User: The target is a DUF538 domain-containing protein from Asteraceae, and the binder is a nanobody. Where do they meet?

Target: MSPITPEIRACAEILTGNDVCVEKAKSLLREYHLPDGLLPVKDVEELGFVKETGFFWIKQKNDITHEFEKAGRHISYATEISSYFENCKIKKLSGVKSKELMIWISLTKIYAESPTSDKITVNTPTGISKTFPKDAFMA

Starting binder: EVQLVESGGGLVQPGRSLTLSCAASGFTSGIPLMGWYRQAPGKQRELVAAIANDGTIYADSVKGRFTISRDNAKNSIYLQMNSLRPEDTALYYCAAKAIFDNRAYWGQGTQVTVSS

Here is the predicted structure of the unmutated complex.
Amino acid sequence: MSPITPEIRACAEILTGNDVCVEKAKSLLREYHLPDGLLPVKDVEELGFVKETGFFWIKQKNDITHEFEKAGRHISYATEISSYFENCKIKKLSGVKSKELMIWISLTKIYAESPTSDKITVNTPTGISKTFPKDAFMA
Amino acid sequence: EVQLVESGGGLVQPGRSLTLSCAASGFTSGIPLMGWYRQAPGKQRELVAAIANDGTIYADSVKGRFTISRDNAKNSIYLQMNSLRPEDTALYYCAAKAIFDNRAYWGQGTQVTVSS
């Protein structure tokens, strides 16, 4: 079930068009003190953001896989991605997975300890985590 | 030193069953992600089945025929392969990895041949 309900859409700023949506996604990441390359989405059809709750979504044309060479990881991004933005944090992340031993493992939270931290921590649903350099995820 | 040892491969007729075993040693912390992978001649290595802390995963081609299980006391995983077909013929590898670690460990493989 998609978390993007008519009620949520009524409360959201909604943008369409790839270039506008990509720039908005990068701008939001920077605003929340996260690396601006965390969401390397392509052919974006729609972006929504609810400022009051921090709820965020992207709809893109195709599933994509991106390699973060500096982190040594392949991350997949589904056609629908959603999360909540908080200061230094993305939580309740959906539609993003890390490839581990040819198996896609869901990621649920990404955060920095502070706005000036040079590190980012990534979590799985079961609480397994890893810390990476922020610059591995910059555009 | 991490080591993985597979056993149980062999030559069997179509429709028959085999059980593969993989014993792991040398892990110093936690239960890793573990799974079975296979590679047929001229093809890329593919996932067969895996056990992670959030469940089991099966390749579509083996769902309903193969079952992966784990014995934590023996640090072992097993692959029960039922209703074997000629297209299941491959070198089967056990693999293990702590989630988010950079290194995966692979066994040397055990051959499964399904032929009349």
């Amino acid at each position: 079930m998609s978390p993007i309900t008519p009620e949520i859409r009524a409360c959201a700023e909604i943008l369409t068009g790839n270039d506008v949506c990509v720039e908005k996604a990068k701008s939001l990441l920077r605003e929340y003190h996260l690396p601006d390359g965390l969401l390397p989405v392509k052919d974006v059809e729609e972006l929504g953001f609810v400022k009051e709750t921090g709820f965020f979504w992207i709809k893109q044309k195709n599933d994509i896989t991106h390699e973060f060479e500096k982190a040594g990881r392949h991350i997949s991004y589904a056609t629908e991605i959603s999360s909540y933005f908080e200061n230094c944090k993305i939580k309740k992340l959906s539609g993003v997975k890390s490839k581990e031993l040819m198996i896609w493992i869901s990621l649920t939270k990404i955060y920095a300890e502070s706005p000036t931290s040079d590190k980012i921590t990534v979590n799985t649903p079961t609480g397994i985590s890893k810390t990476f350099p922020k610059d591995a995820f910059m555009a | 030193e991490v080591q993985l040892v597979e056993s149980g491969g062999g030559l069997v007729q179509p429709g028959r069953s085999l059980t593969l075993s993989c014993a792991a040693s040398g892990f110093t912390s936690g239960i890793p992600l573990m799974g079975w992978y296979r590679q047929a001649p001229g093809k890329q290595r593919e996932l067969v089945a895996a056990i992670a802390n959030d469940g089991t995963i099966y390749a579509d081609s083996v769902k309903g025929r193969f079952t992966i299980s784990r014995d934590n006391a023996k640090n072992s995983i097993y692959l029960q392969m039922n209703s074997l077909r000629p297209e299941d013929t491959a070198l089967y590898y056990c693999a293990a990895k702590a989630i988010f670690d950079n290194r995966a460990y692979w066994g040397q493989g055990t051959q499964v041949t399904v032929s009349s």

Expert: The site is mostly strands and loops. Target L101, M102 and I103 offer a hydrophobic patch, V122, T124 and I128 form another packing surface, and R73, E100 and K130 add charges. All complexes here are models, and the outcomes are predicted from them rather than measured.

User: Each trial is compared with the parent, the best design so far. What does L33->I do?

Expert: Binder L33, in CDR1, rests against target E100, L101 and I103. The mutation is predicted to be harmful. No reliable pose emerges, so contacts cannot explain why.

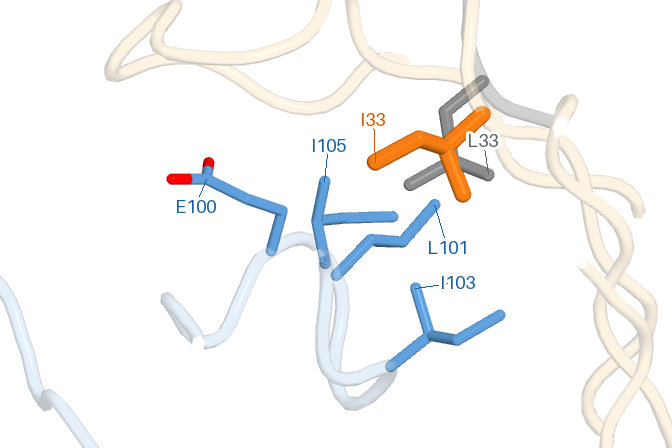
L33->I near target E100, L101 and I103, with the old side chain gray, the new one orange and target residues blue. Here and below, any dashes link polar atoms that lie close in one sampled model; the text follows the consensus of the predictions, so the two can differ.

User: What about N53->D + D101->E?

Expert: Binder N53, in CDR2, touches target T126, while D101, in CDR3, grazes target R73 and E100. The pair is predicted to be helpful and enters the parent. D53 hydrogen-bonds to target T126, and E101 forms a salt bridge with target K130, probably thanks to its longer reach. Either could account for the gain.

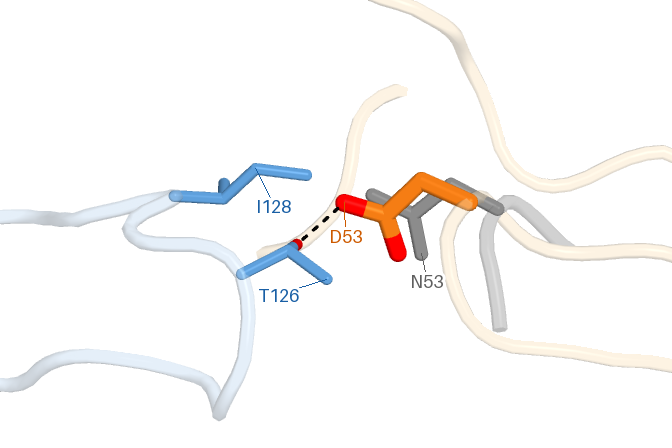
N53->D beside target T126 and I128.

User: And I57->V + K97->Q?

Expert: Binder I57 contacts target I103, and K97 lies against target L101 while pairing with target E100. This variant is expected to be a weaker binder. Its placement is uncertain, but shorter hydrophobic reach or the missing positive charge could be responsible.

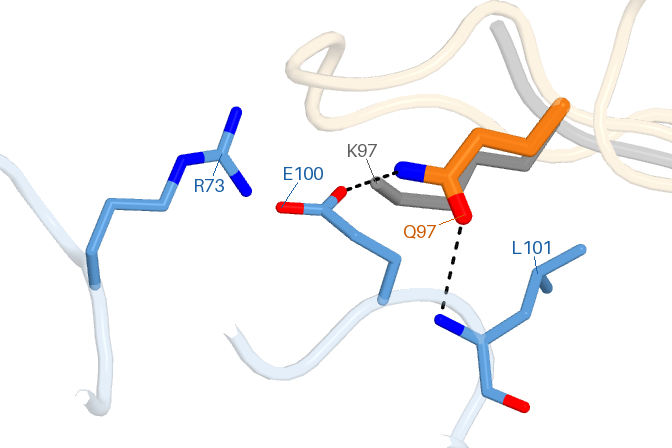
K97->Q beside target R73, E100 and L101.

User: How does A50->L fare?

Expert: Binder A50, in CDR2, sits against target I103. Leucine is computed to be strongly unfavorable. There is no dependable pose; the position may lack room for a larger side chain.

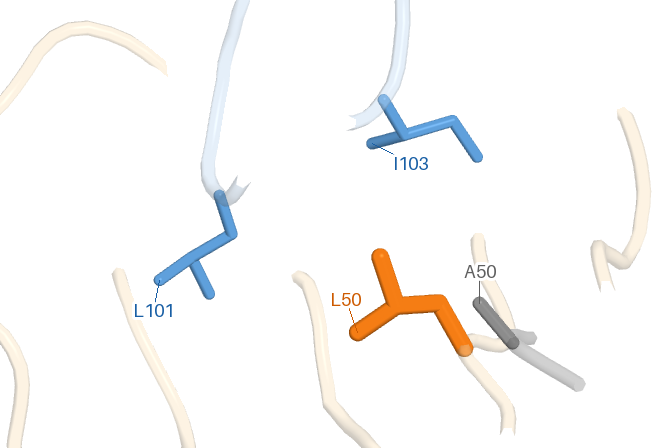
A50->L near target L101 and I103.

User: What about D53->S + I99->T?

Expert: Binder D53 hydrogen-bonds to target T126, and I99, in CDR3, touches target E100 and I128. The pair is predicted to be harmful. The complex is poorly defined, though serine might weaken the hydrogen bond and threonine offers less nonpolar surface.

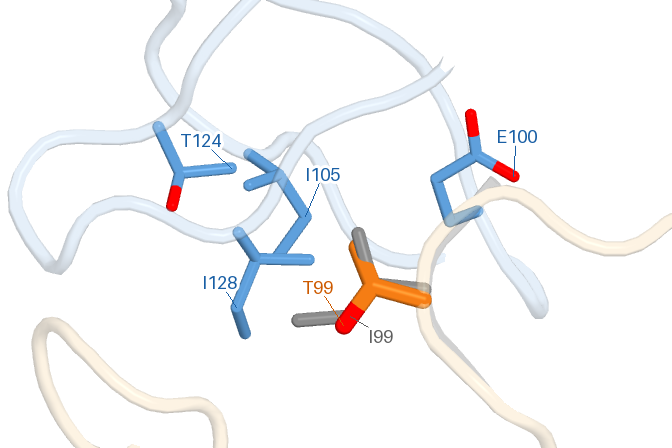
I99->T among target E100, I105, T124 and I128.

User: And L33->F?

Expert: In this parent, L33 touches target E100, L101, I103 and I105. The variant is expected to be a much weaker binder. It finds no convincing placement, perhaps because a rigid ring crowds this patch.

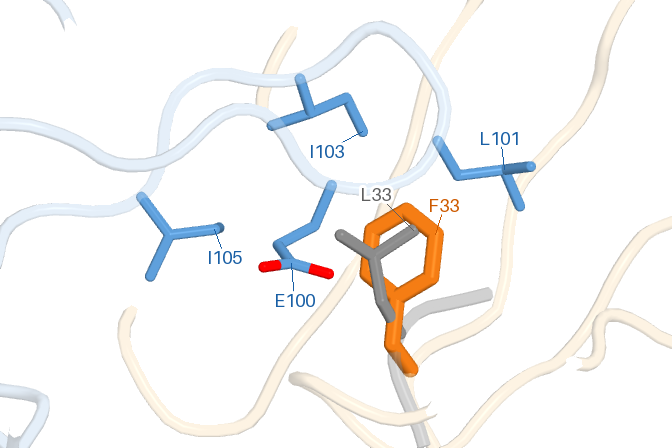
L33->F among target E100, L101, I103 and I105.

User: What happens with D53->F + D54->G?

Expert: Binder D53 bonds to target T126, while D54 only brushes target P125. The combination is computed to be unfavorable. F53 lies against target T126 and I128 without the hydrogen bond, G54 makes no lasting contact, and binder L33 loses target I105. The added packing apparently fails to offset the lost bond or glycine's flexibility.

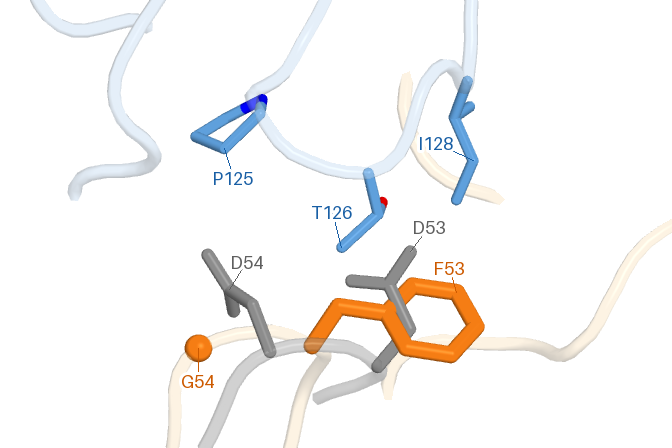
D53->F + D54->G near target P125, T126 and I128.

User: And A50->V + F100->Y?

Expert: Binder A50 touches target I103. Binder F100, in CDR3, nestles among target L107, V122, T124, I128, S129 and K130, with backbone hydrogen bonds to target R73 and E100. The pair is predicted to be very harmful. No trustworthy pose results; valine's bulk or tyrosine's hydroxyl may be hard to accommodate.

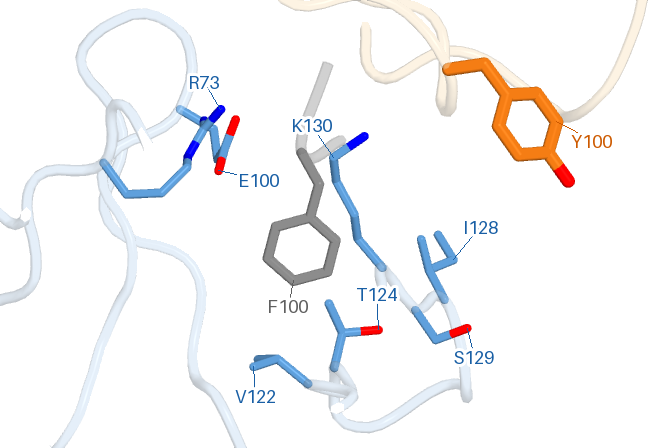
F100->Y laid onto the parent's pose, near target V122, T124, I128 and K130.

User: What does P32->Q do?

Expert: Binder P32, in CDR1, has no consistent target contact. The mutation is predicted to be very helpful and is carried forward. Q32 reaches target I128, and binder A104 gains target L101, although binder L33 loses target I105. The benefit may come from the new packing, from releasing proline's backbone constraint, or both.

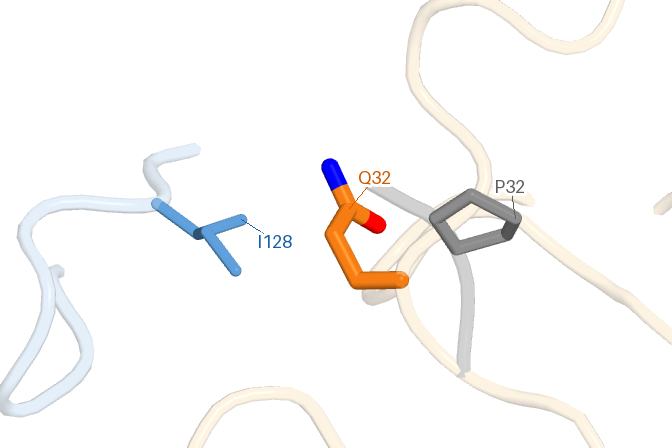
P32->Q beside target I128.

User: How about L33->R + A52->I?

Expert: Binder L33 contacts target E100, L101 and I103, while A52, in CDR2, skims target I105. The pair is computed to be strongly unfavorable. With no reliable structure, charge against a hydrophobic patch and crowding are only possible explanations.

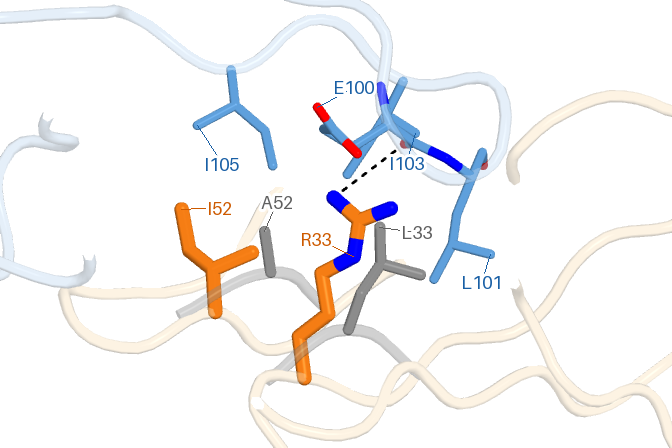
L33->R + A52->I near target E100, L101, I103 and I105.

User: And L33->I + A52->V?

Expert: Again, binder L33 starts against target E100, L101 and I103, with A52 just reaching target I105. This variant is expected to be a stronger binder and becomes the parent. I33 keeps target E100 and L101, while V52 takes up target I103. Binder A50 and A104 lose their packing. Since L33->I alone is unfavorable in the starting design, valine plausibly covers what isoleucine leaves open, though the parent also differs elsewhere.

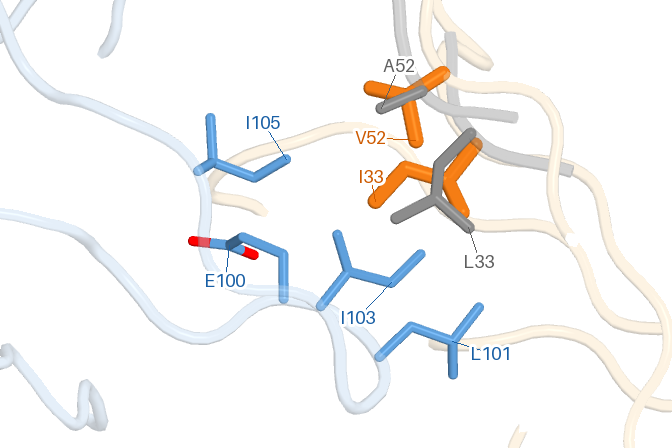
L33->I + A52->V near target E100, L101, I103 and I105.

User: What about I33->Y + V52->L?

Expert: Binder I33 meets target E100 and L101, and V52 meets target I103. The pair is predicted to be very harmful. Y33 contacts target L101 and I103, L52 merely grazes target I105, and among other shifts, binder D53 loses its hydrogen bond to target T126. The larger side chains probably displace the neighboring loops.

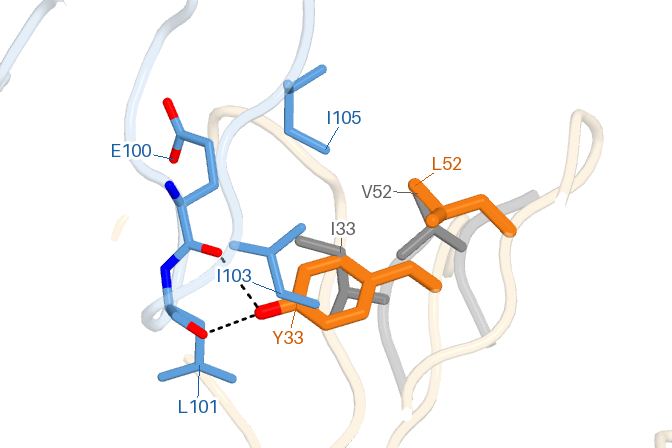
I33->Y + V52->L near target E100, L101, I103 and I105.

User: How does K97->F + I99->N fare?

Expert: Binder K97 pairs with target E100 and touches L101, though it sits near the target's like-charged R73. Binder I99 contacts target E100 and I128. The variant is expected to be a much weaker binder. F97 lies against target E100, L101 and K130, and N99 keeps only target I128. CDR3 gains backbone bonds to target K130, but binder F100 loses those to target R73 and E100. Losing the salt bridge or isoleucine's packing may let the loop slip.

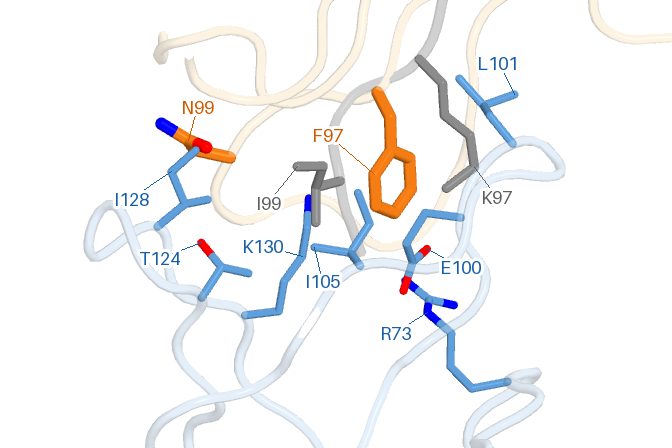
K97->F + I99->N among target R73, E100, L101, I128 and K130.

User: And I57->L + F100->Y?

Expert: Binder I57 touches target I103, and F100 occupies the surface around target V122, T124 and I128. The pair is computed to be strongly unfavorable. L57 retains its contact, but Y100 holds only target K130, and binder E101 loses its salt bridge. This suggests the hydroxyl fits poorly, although no trial tests tyrosine alone.

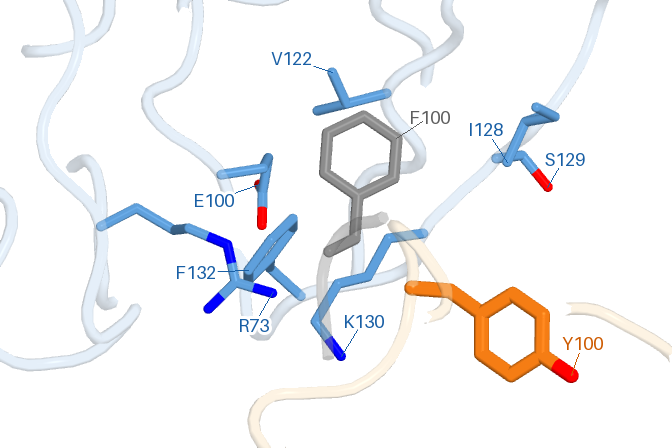
F100->Y near target R73, E100, V122, I128 and K130.

User: What about I99->E + F100->I?

Expert: Binder I99 rests on target E100 and I128, while F100 spans the surface from target L107 to K130. The combination is predicted to be very harmful. E99 keeps target I128 and gains a backbone bond to target K130, which binder I100 scarcely reaches. Binder Q32 and E101 hydrogen-bond to that lysine, but the salt bridge disappears. Isoleucine may not replace the ring's broad packing, and target E100 may repel the new glutamate.

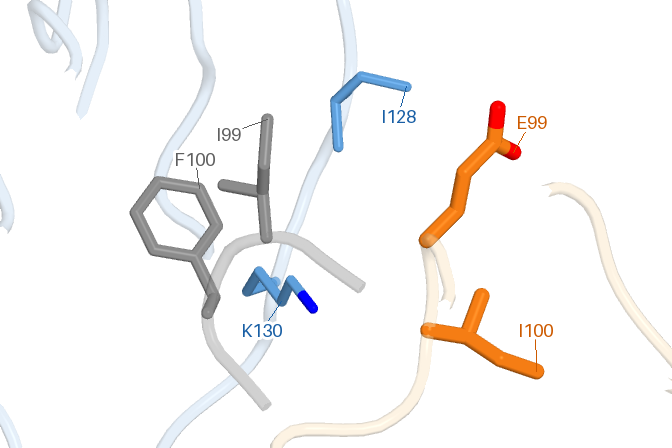
I99->E + F100->I near target I128 and K130, with the parent laid onto the new pose.

User: And A95->V + E101->D?

Expert: Binder A95 lightly touches target L101, and E101 pairs with target K130. This variant is expected to be a weaker binder. V95 presses against target L101, but binder I33 loses its packing and D101 has no stable contact. Aspartate may be too short for the salt bridge, and valine may nudge I33 away.

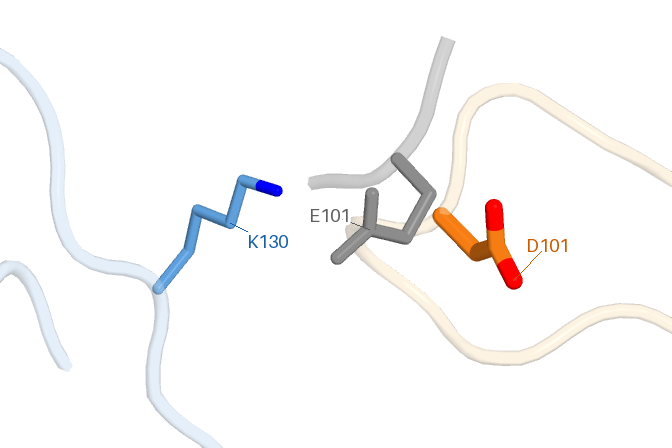
E101->D beside target K130.

User: Which design ranks highest overall?

Expert: The one carrying P32->Q + L33->I + A52->V + N53->D + D101->E. It is expected to be a much stronger binder than the start, and its interface is modeled with confidence.

Final binder: EVQLVESGGGLVQPGRSLTLSCAASGFTSGIQIMGWYRQAPGKQRELVAAIVDDGTIYADSVKGRFTISRDNAKNSIYLQMNSLRPEDTALYYCAAKAIFENRAYWGQGTQVTVSS

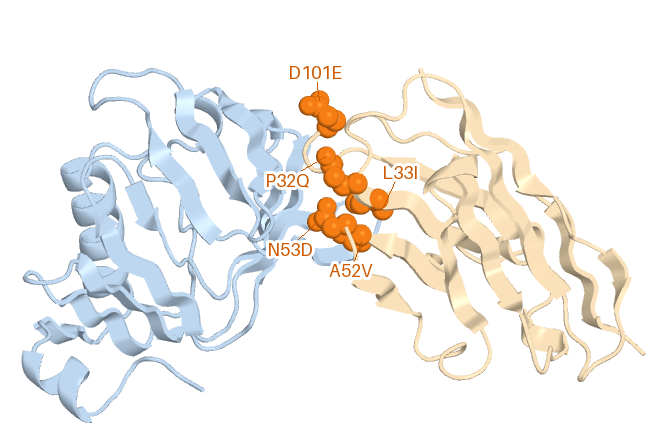
The final complex, with the target pale blue, the binder pale orange and side chains that differ from the start as orange spheres.

User: What does this target want from a binder?

Expert: The predictions favor a hydrophobic center with well-placed polar partners. Binder F100 supplies an aromatic ring against target V122, T124 and I128, with Q32 and I99 also covering target I128. Medium-sized aliphatic residues at binder 33, 52 and 57 share target L101 and I103. Framework Y37 and W106 also meet target L101, with Y37 hydrogen-bonding to its backbone.

Around that center, the models favor binder K97 opposite target E100, the long acidic E101 opposite target K130, and D53 hydrogen-bonding to target T126. They disfavor enlarging binder A50, putting aromatics or arginine at binder 33, and replacing K97 or F100, though much of that evidence comes from paired mutations. Binder positions 33 and 52 appear best chosen together, since they share one patch.